Client: A loop histidine sits amid the site on this glutaredoxin domain-containing protein, and I have a nanobody to refine against it.

Target: MAEYHLEIYTRPTCSDCQDLKNFLEEHQIPHKQYDLAKQPEKEKELKKITGNRIVPGIVFSRSSMLGLRKKVKSMTGFEQNKKEFKKLLEVS

Starting nanobody: QVQLQESGGGLVQAGGSLRLSCAAAGRTISELNTGWFRQAPGKEREFVGTMYGDDGSTYYADSVKGRFIISRDNAKNTVYLQMNSLKPEDTAVYYCAAQEALNVRYRGYAYWGQGTQVTVSS

The two are predicted to dock like this:
């Protein structure tokens, strides 16, 4: 069973972001959302993680033995990464 | 473990309003995503909306968007569903449910309240 923390970076006007949110709600997948319209300071963090400011930003992480969170995978865009995204979540 | 208890259901006329409460015990609601679901007789349980515990943001099903508002009171460890402009098709047993907020291994909602009946008369 997958044991990741899932964080997403979104904007309210982003249709790909809406598709991602619909998917996560359909499959009842826990996640943390950063709405860049409400938290614009998080854009710097997104750029650090994915290398760009394009939304949705998708970040999978896992706790290490030392209690630190390690990035496992990041993605820019939902529809173009949908197969890999579903595979990491073990969703058919 | 998390215990959830809904309250506030009842009979209301179409166009009216009703507020449901979901009191949580065992964990703080900031550590949980709290969902509202409903089930009408003979139908599958339907998603209504979610409040994400870490920042209090919300997400709603299209059928209730603009009419229903999820809020919370962290001091009372309680999540609310404000239902406005009620219609007869909103008639259902309403459930609150919870999952852990971040880890995808807790997909689905593991903790459920007993439900509260909402009846909207025409």
């Amino acid at each position: 069973m997958a044991e990741y923390h899932l964080e997403i970076y979104t904007r309210p006007t982003c249709s790909d972001c809406q598709d991602l949110k619909n998917f996560l709600e359909e499959h009842q997948i826990p996640h943390k959302q950063y709405d860049l319209a409400k938290q614009p300071e998080k854009e710097k963090e997104l750029k650090k993680i994915t290398g760009n400011r394009i939304v949705p930003g998708i970040v999978f992480s896992r706790s290490s033995m030392l209690g630190l969170r390690k990035k496992v995978k990041s993605m820019t865009g939902f529809e173009q990464n949908k197969k890999e995204f579903k595979k990491l979540l073990e969703v058919s | 473990q998390v215990q959830l208890q809904e309250s506030g259901g009842g009979l209301v006329q179409a166009g009216g309003s009703l507020r449901l409460s979901c009191a949580a015990a065992g964990r703080t609601i900031s550590e949980l995503n709290t969902g509202w679901f409903r089930q009408a007789p003979g139908k599958e349980r339907e998603f209504v909306g979610t409040m994400y515990g870490d920042d209090g943001s919300t997400y709603y099903a299209d059928s209730v968007k603009g009419r229903f508002i999820i809020s919370r009171d962290n001091a009372k460890n309680t999540v609310y569903l404000q239902m406005n402009s009620l219609k007869p098709e909103d008639t259902a047993v309403y459930y609150c449910a919870a999952q852990e907020a971040l880890n995808v291994r807790y997909r689905g909602y593991a903790y459920w309240g007993q439900g509260t009946q909402v009846t909207v008369s025409s």

Consultant: That is target H31, with each chain numbered sequentially rather than by an antibody scheme. All structures and binding effects here are computed estimates, untested by experiment. The nanobody's CDR2 lies against target N22, E25, H31 and K32, while CDR3 follows target E3 to L6 and Q28 to P30.

Client: What does Y59->R/R105->P do to the nanobody?

Consultant: The calculation strongly disfavors it and finds no reliable pose. In the start, Y59 hydrogen-bonds to target N22 and rests on E25, while R105 forms a salt bridge with target E3. Proline removes that charge and restricts the backbone, but either swap could be responsible.

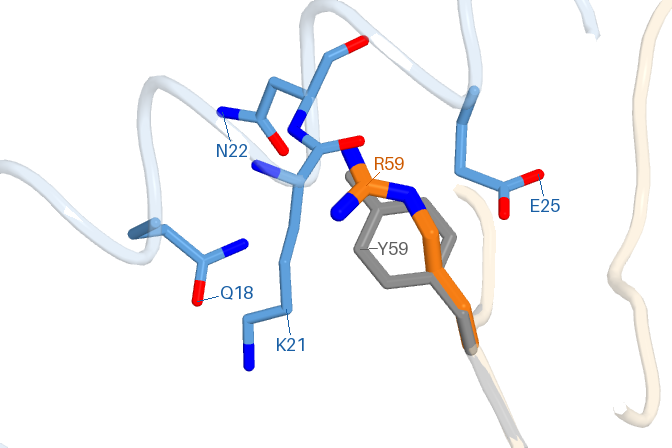
Y59->R overlaid on the earlier pose near target N22 and E25, with the old side chain gray, the new one orange and target residues blue. In every panel, a dashed line is a polar contact in that particular model; the text follows the consensus of the predictions, so the two can differ.

Client: And N33->Y/N103->S?

Consultant: Also heavily disfavored, with its placement uncertain. N33 in CDR1 only grazes target P30 and H31, and N103 lies against target E3 and H5. Tyrosine may crowd the first spot, or serine underfill the second.

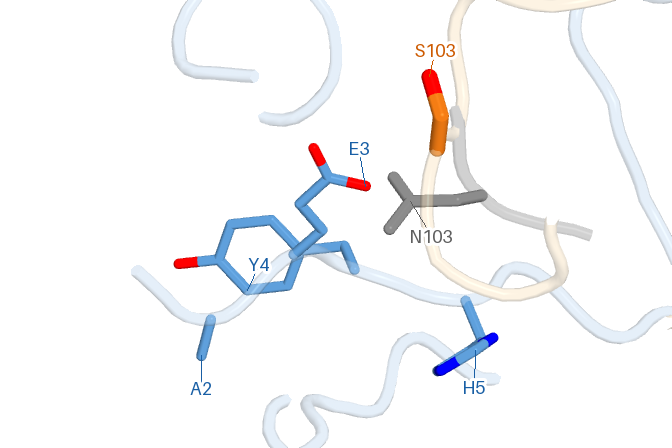
N103->S beside target E3, Y4 and H5.

Client: What about D54->Y/L102->S?

Consultant: The calculation favors this design, making it the running best. Position 54 trades its salt bridge with target K32 for ring packing against K32 and Y34. S102 keeps leucine's backbone bond to target L6 and adds a hydrogen bond to H5. Nanobody N33 and S57 also gain bonds, to the target's H31 backbone and Q33 respectively. The swaps share the credit.

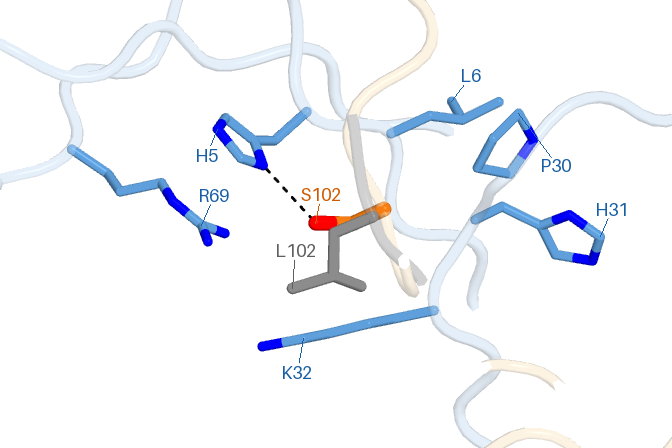
L102->S among target H5, L6, H31 and K32.

Client: From there, D55->T/S102->Q?

Consultant: Strongly disfavored, and no dependable complex emerges. D55 only skims the target around Y34 and D35. Glutamine's extra length might disrupt the bond S102 makes to target H5, though that swap isn't isolated.

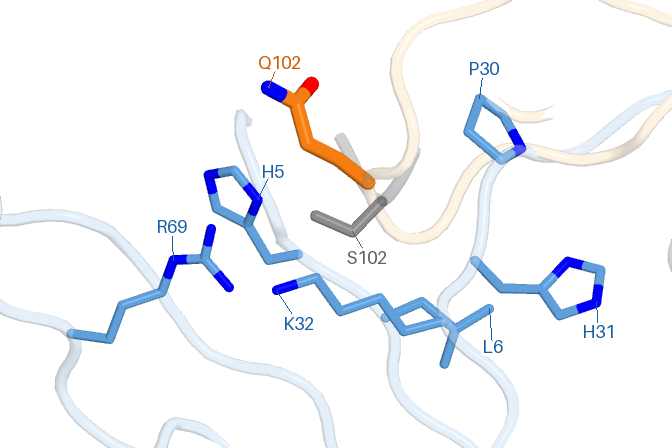
S102->Q overlaid on the earlier pose near target H5, L6 and H31.

Client: How does Y106->L fare alone?

Consultant: It is disfavored by a wide margin, leaving the binding mode unresolved. Y106 in CDR3 hardly reaches target P30, so its contacts don't explain the loss.

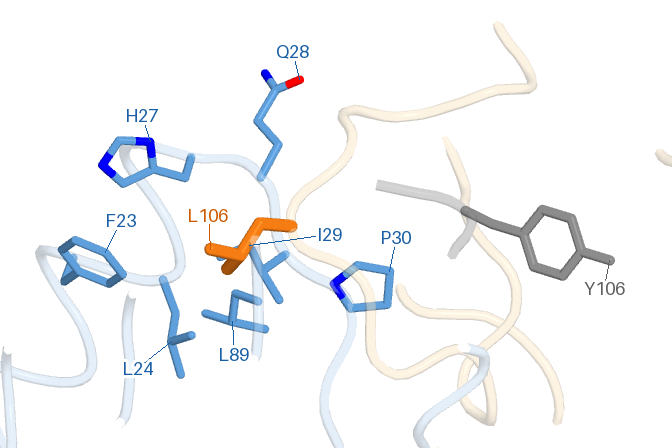
Y106->L overlaid on the earlier pose near target Q28, I29 and P30.

Client: Y54->F/G108->V?

Consultant: The calculation strongly disfavors the pair and cannot settle on a pose. Phenylalanine keeps the ring that lies on target K32 and Y34, dropping only the hydroxyl. G108 bonds backbone to backbone with target Q28, where branched valine may fit poorly.

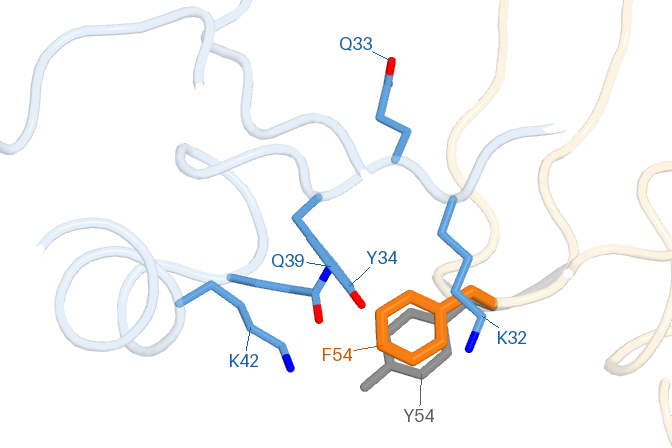
Y54->F overlaid on the earlier pose near target K32, Y34 and Q39.

Client: What happens with Y52->N?

Consultant: It is strongly favored and becomes the running best. The tyrosine hydrogen-bonds to target E25 and H31; asparagine instead bonds to the backbone of target H31 and Q33. Its short amide plausibly lets CDR2 settle against that strand edge. Nanobody Y54, D55 and N103 gain bonds to target Q39, K38 and E3 respectively, although nanobody F47 loses its packing on target E25 and S57 its bond to Q33.

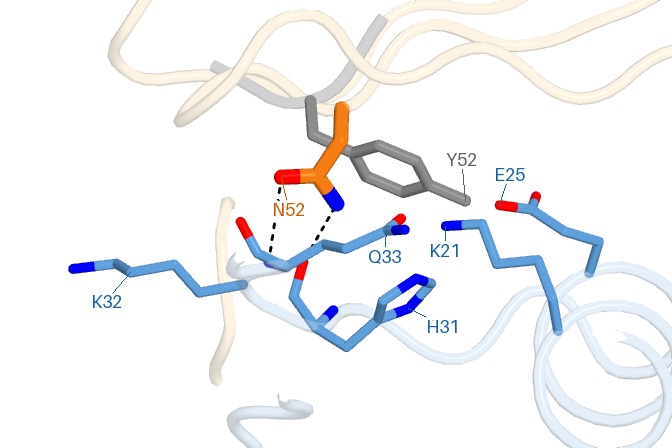
Y52->N near target E25, H31 and Q33.

Client: With that in place, Y106->V?

Consultant: Heavily disfavored, with no trustworthy placement. Y106 again has only a glancing contact with target P30. Since leucine also fares poorly, I suspect the tyrosine supports CDR3's own shape.

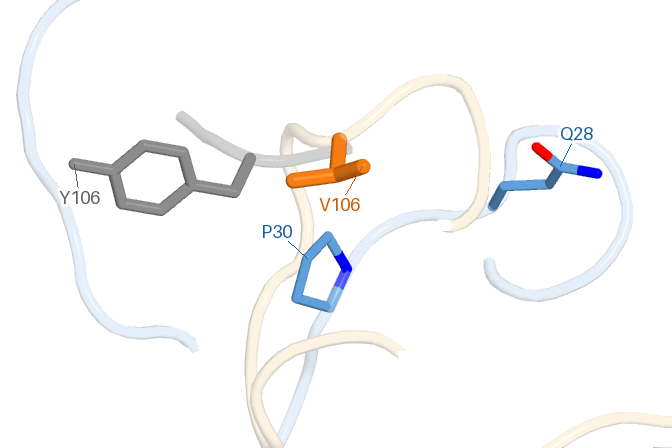
Y106->V overlaid on the earlier pose near target Q28 and P30.

Client: Y54->W/G108->P?

Consultant: The calculation is strongly against it, and the pose is uncertain. Tryptophan lacks the hydroxyl with which Y54 can bond to target Q39. Proline has no backbone NH and could upset G108's pairing with target Q28. Either might matter.

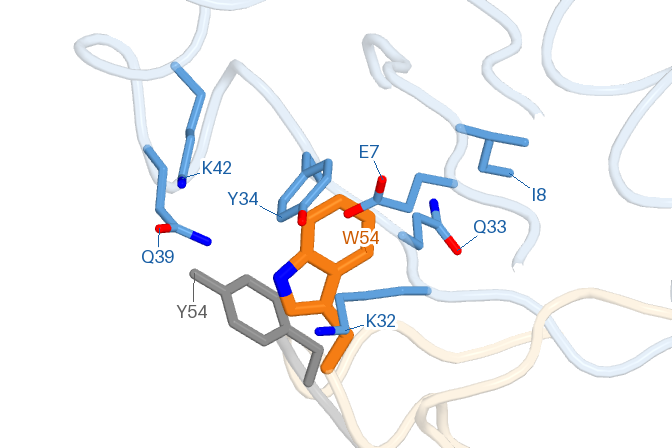
Y54->W overlaid on the earlier pose near target K32, Y34 and Q39.

Client: And G56->S/G108->P?

Consultant: This too is sharply disfavored, without a convincing complex. G56 just brushes target K38, while G108 holds the Q28 backbone. Both glycines may permit turns that other residues resist. Suspicion falls on 108, though it never changes alone.

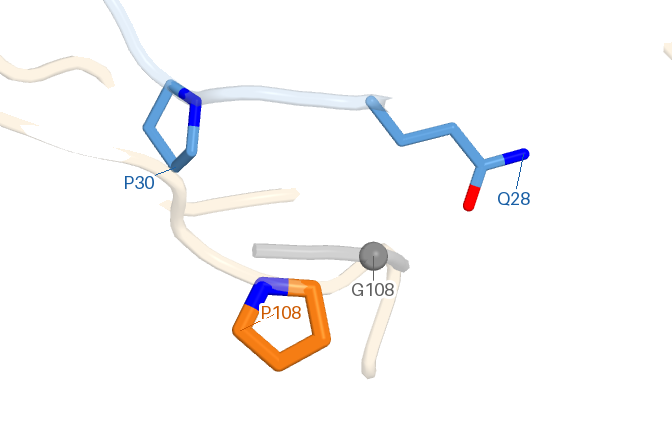
G108->P overlaid on the earlier pose near target Q28 and P30.

Client: How about N52->W/Y106->I?

Consultant: Strongly disfavored; the model cannot place it reliably. Tryptophan replaces the compact amide bonded to the backbone of target H31 and Q33, but losing Y106 could be enough by itself.

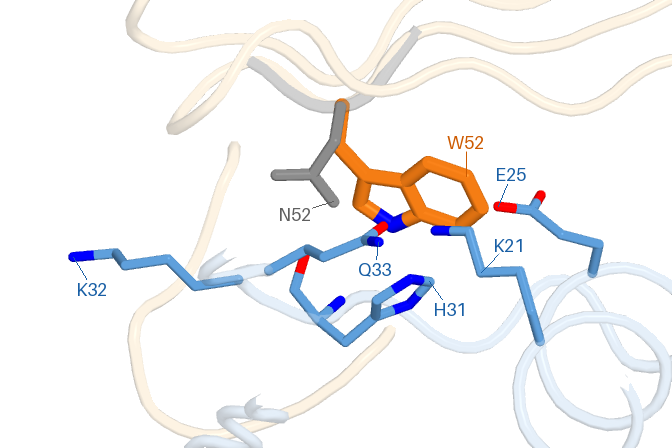
N52->W overlaid on the earlier pose near target H31, K32 and Q33.

Client: S102->Y/V104->A?

Consultant: Favored by the calculation, so this is the new running best. Y102 loses serine's bonds to target H5 and L6 and makes only light contact. A104 keeps the backbone bond to target Y4 and packing on L6, but gives up valine's packing on Y4, I29 and L89. Elsewhere, nanobody A101 trades its backbone bond with target H31 for packing, and D55 replaces Y54 against target Y34. The interface seems to shift, and the contacts don't clearly explain the gain.

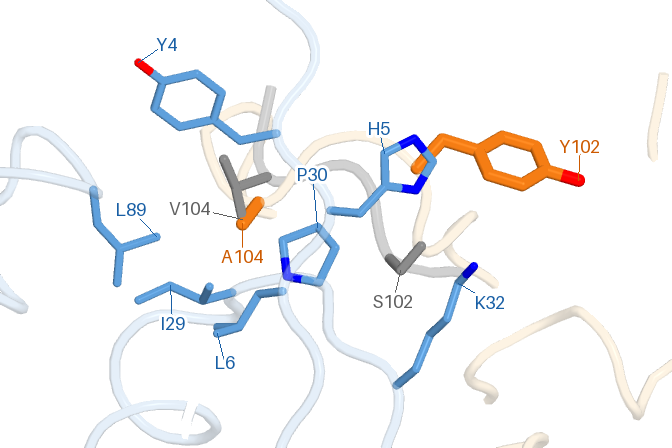
S102->Y/V104->A near target Y4, H5, L6 and I29.

Client: Next, N52->S/Y102->H?

Consultant: The calculation disfavors it heavily, yielding no secure pose. Serine may be too short to reproduce N52's bonds to target H31 and Q33. Y102 scarcely meets the target, but its swap could also contribute.

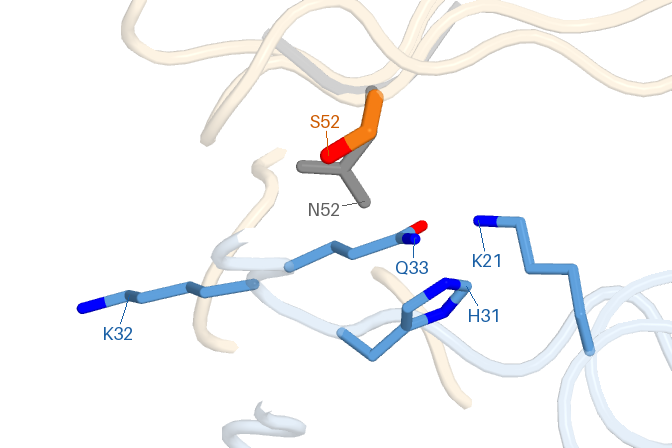
N52->S overlaid on the earlier pose near target H31 and Q33.

Client: Q99->R/N103->K?

Consultant: Strongly disfavored, with the arrangement left in doubt. Q99 bonds to the target's Q28 backbone and lies against P30, while N103 now only skirts the target. Long, positively charged side chains may be hard to accommodate here.

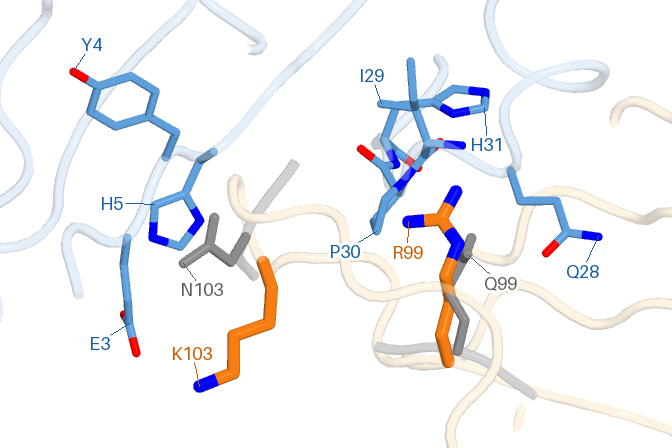
Q99->R/N103->K overlaid on the earlier pose near target Y4, Q28 and P30.

Client: What of N103->T by itself?

Consultant: It is disfavored by a large margin and lacks a credible pose. N103's faint contacts with target A2, Y4 and P30 don't account for that. Asparagine may suit the loop's turn, which would also fit the serine and lysine designs.

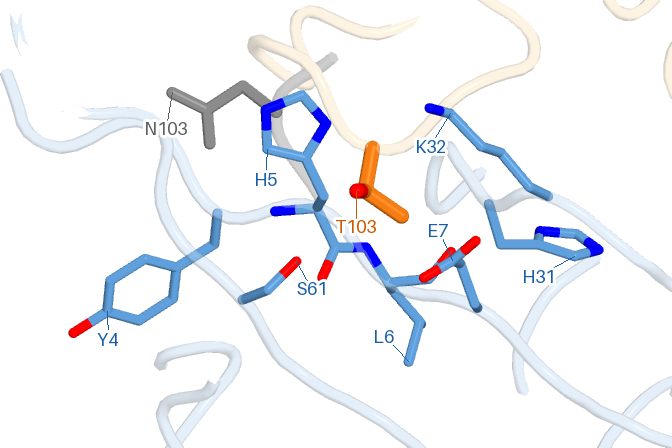
N103->T overlaid on the earlier pose near target Y4, H5 and L6.

Client: And N33->D/Y106->H?

Consultant: The calculation strongly disfavors it, with no well-defined complex. Aspartate lacks the amide donor that N33 can offer the target's H31 backbone. Y106, marginal at target P30, changes too, so the causes are entangled.

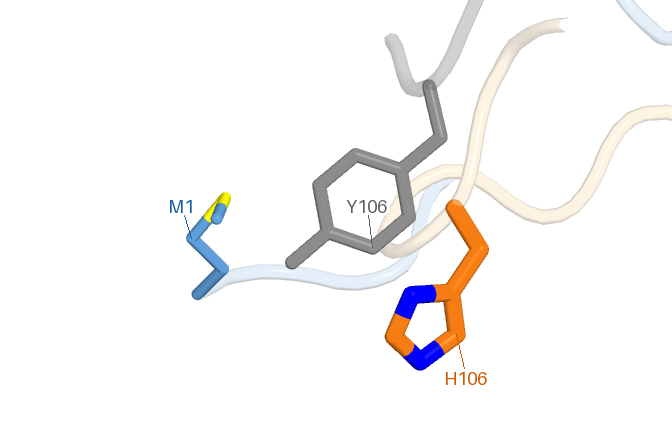
Y106->H overlaid on the earlier pose, with target M1 drawn.

Client: Which design is best overall?

Consultant: The one carrying Y52->N/D54->Y/L102->Y/V104->A. It is strongly favored over the start, with a confidently predicted interface.

Its sequence: QVQLQESGGGLVQAGGSLRLSCAAAGRTISELNTGWFRQAPGKEREFVGTMNGYDGSTYYADSVKGRFIISRDNAKNTVYLQMNSLKPEDTAVYYCAAQEAYNARYRGYAYWGQGTQVTVSS

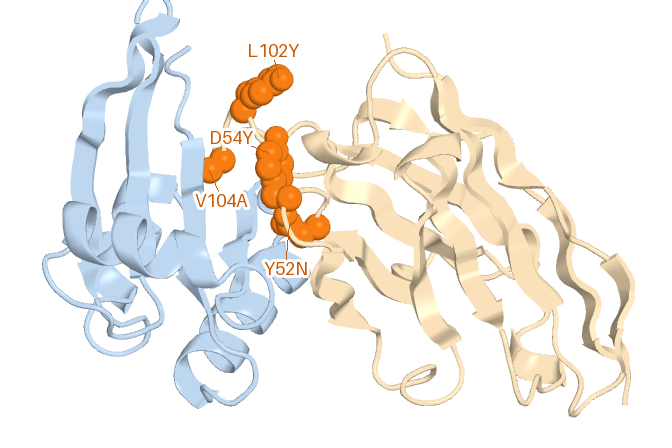
The final complex, target pale blue and nanobody pale orange, with side chains that differ from the start as orange spheres.

Client: So what does this target want?

Consultant: The predictions favor hydrogen bonds to its exposed backbone: target H31 and Q33 from nanobody N52, H31 also from N33, Q28 from Q99 and G108, and Y4 from A104. The compact amide at 52 is the clearest single gain.

Around that core, they favor aromatic rings, with nanobody Y54 on target K32 and Y59 on the helix at N22 and E25. Nanobody T50 offers a hydroxyl to target E25, and R105 now pairs its charge with target E90. Small A104 is favored together with Y102.

They argue against replacing nanobody Y106 or N103, however little these touch the target. More tentatively, since the evidence comes from paired swaps, avoid valine or proline at 108 and tryptophan or serine at 52.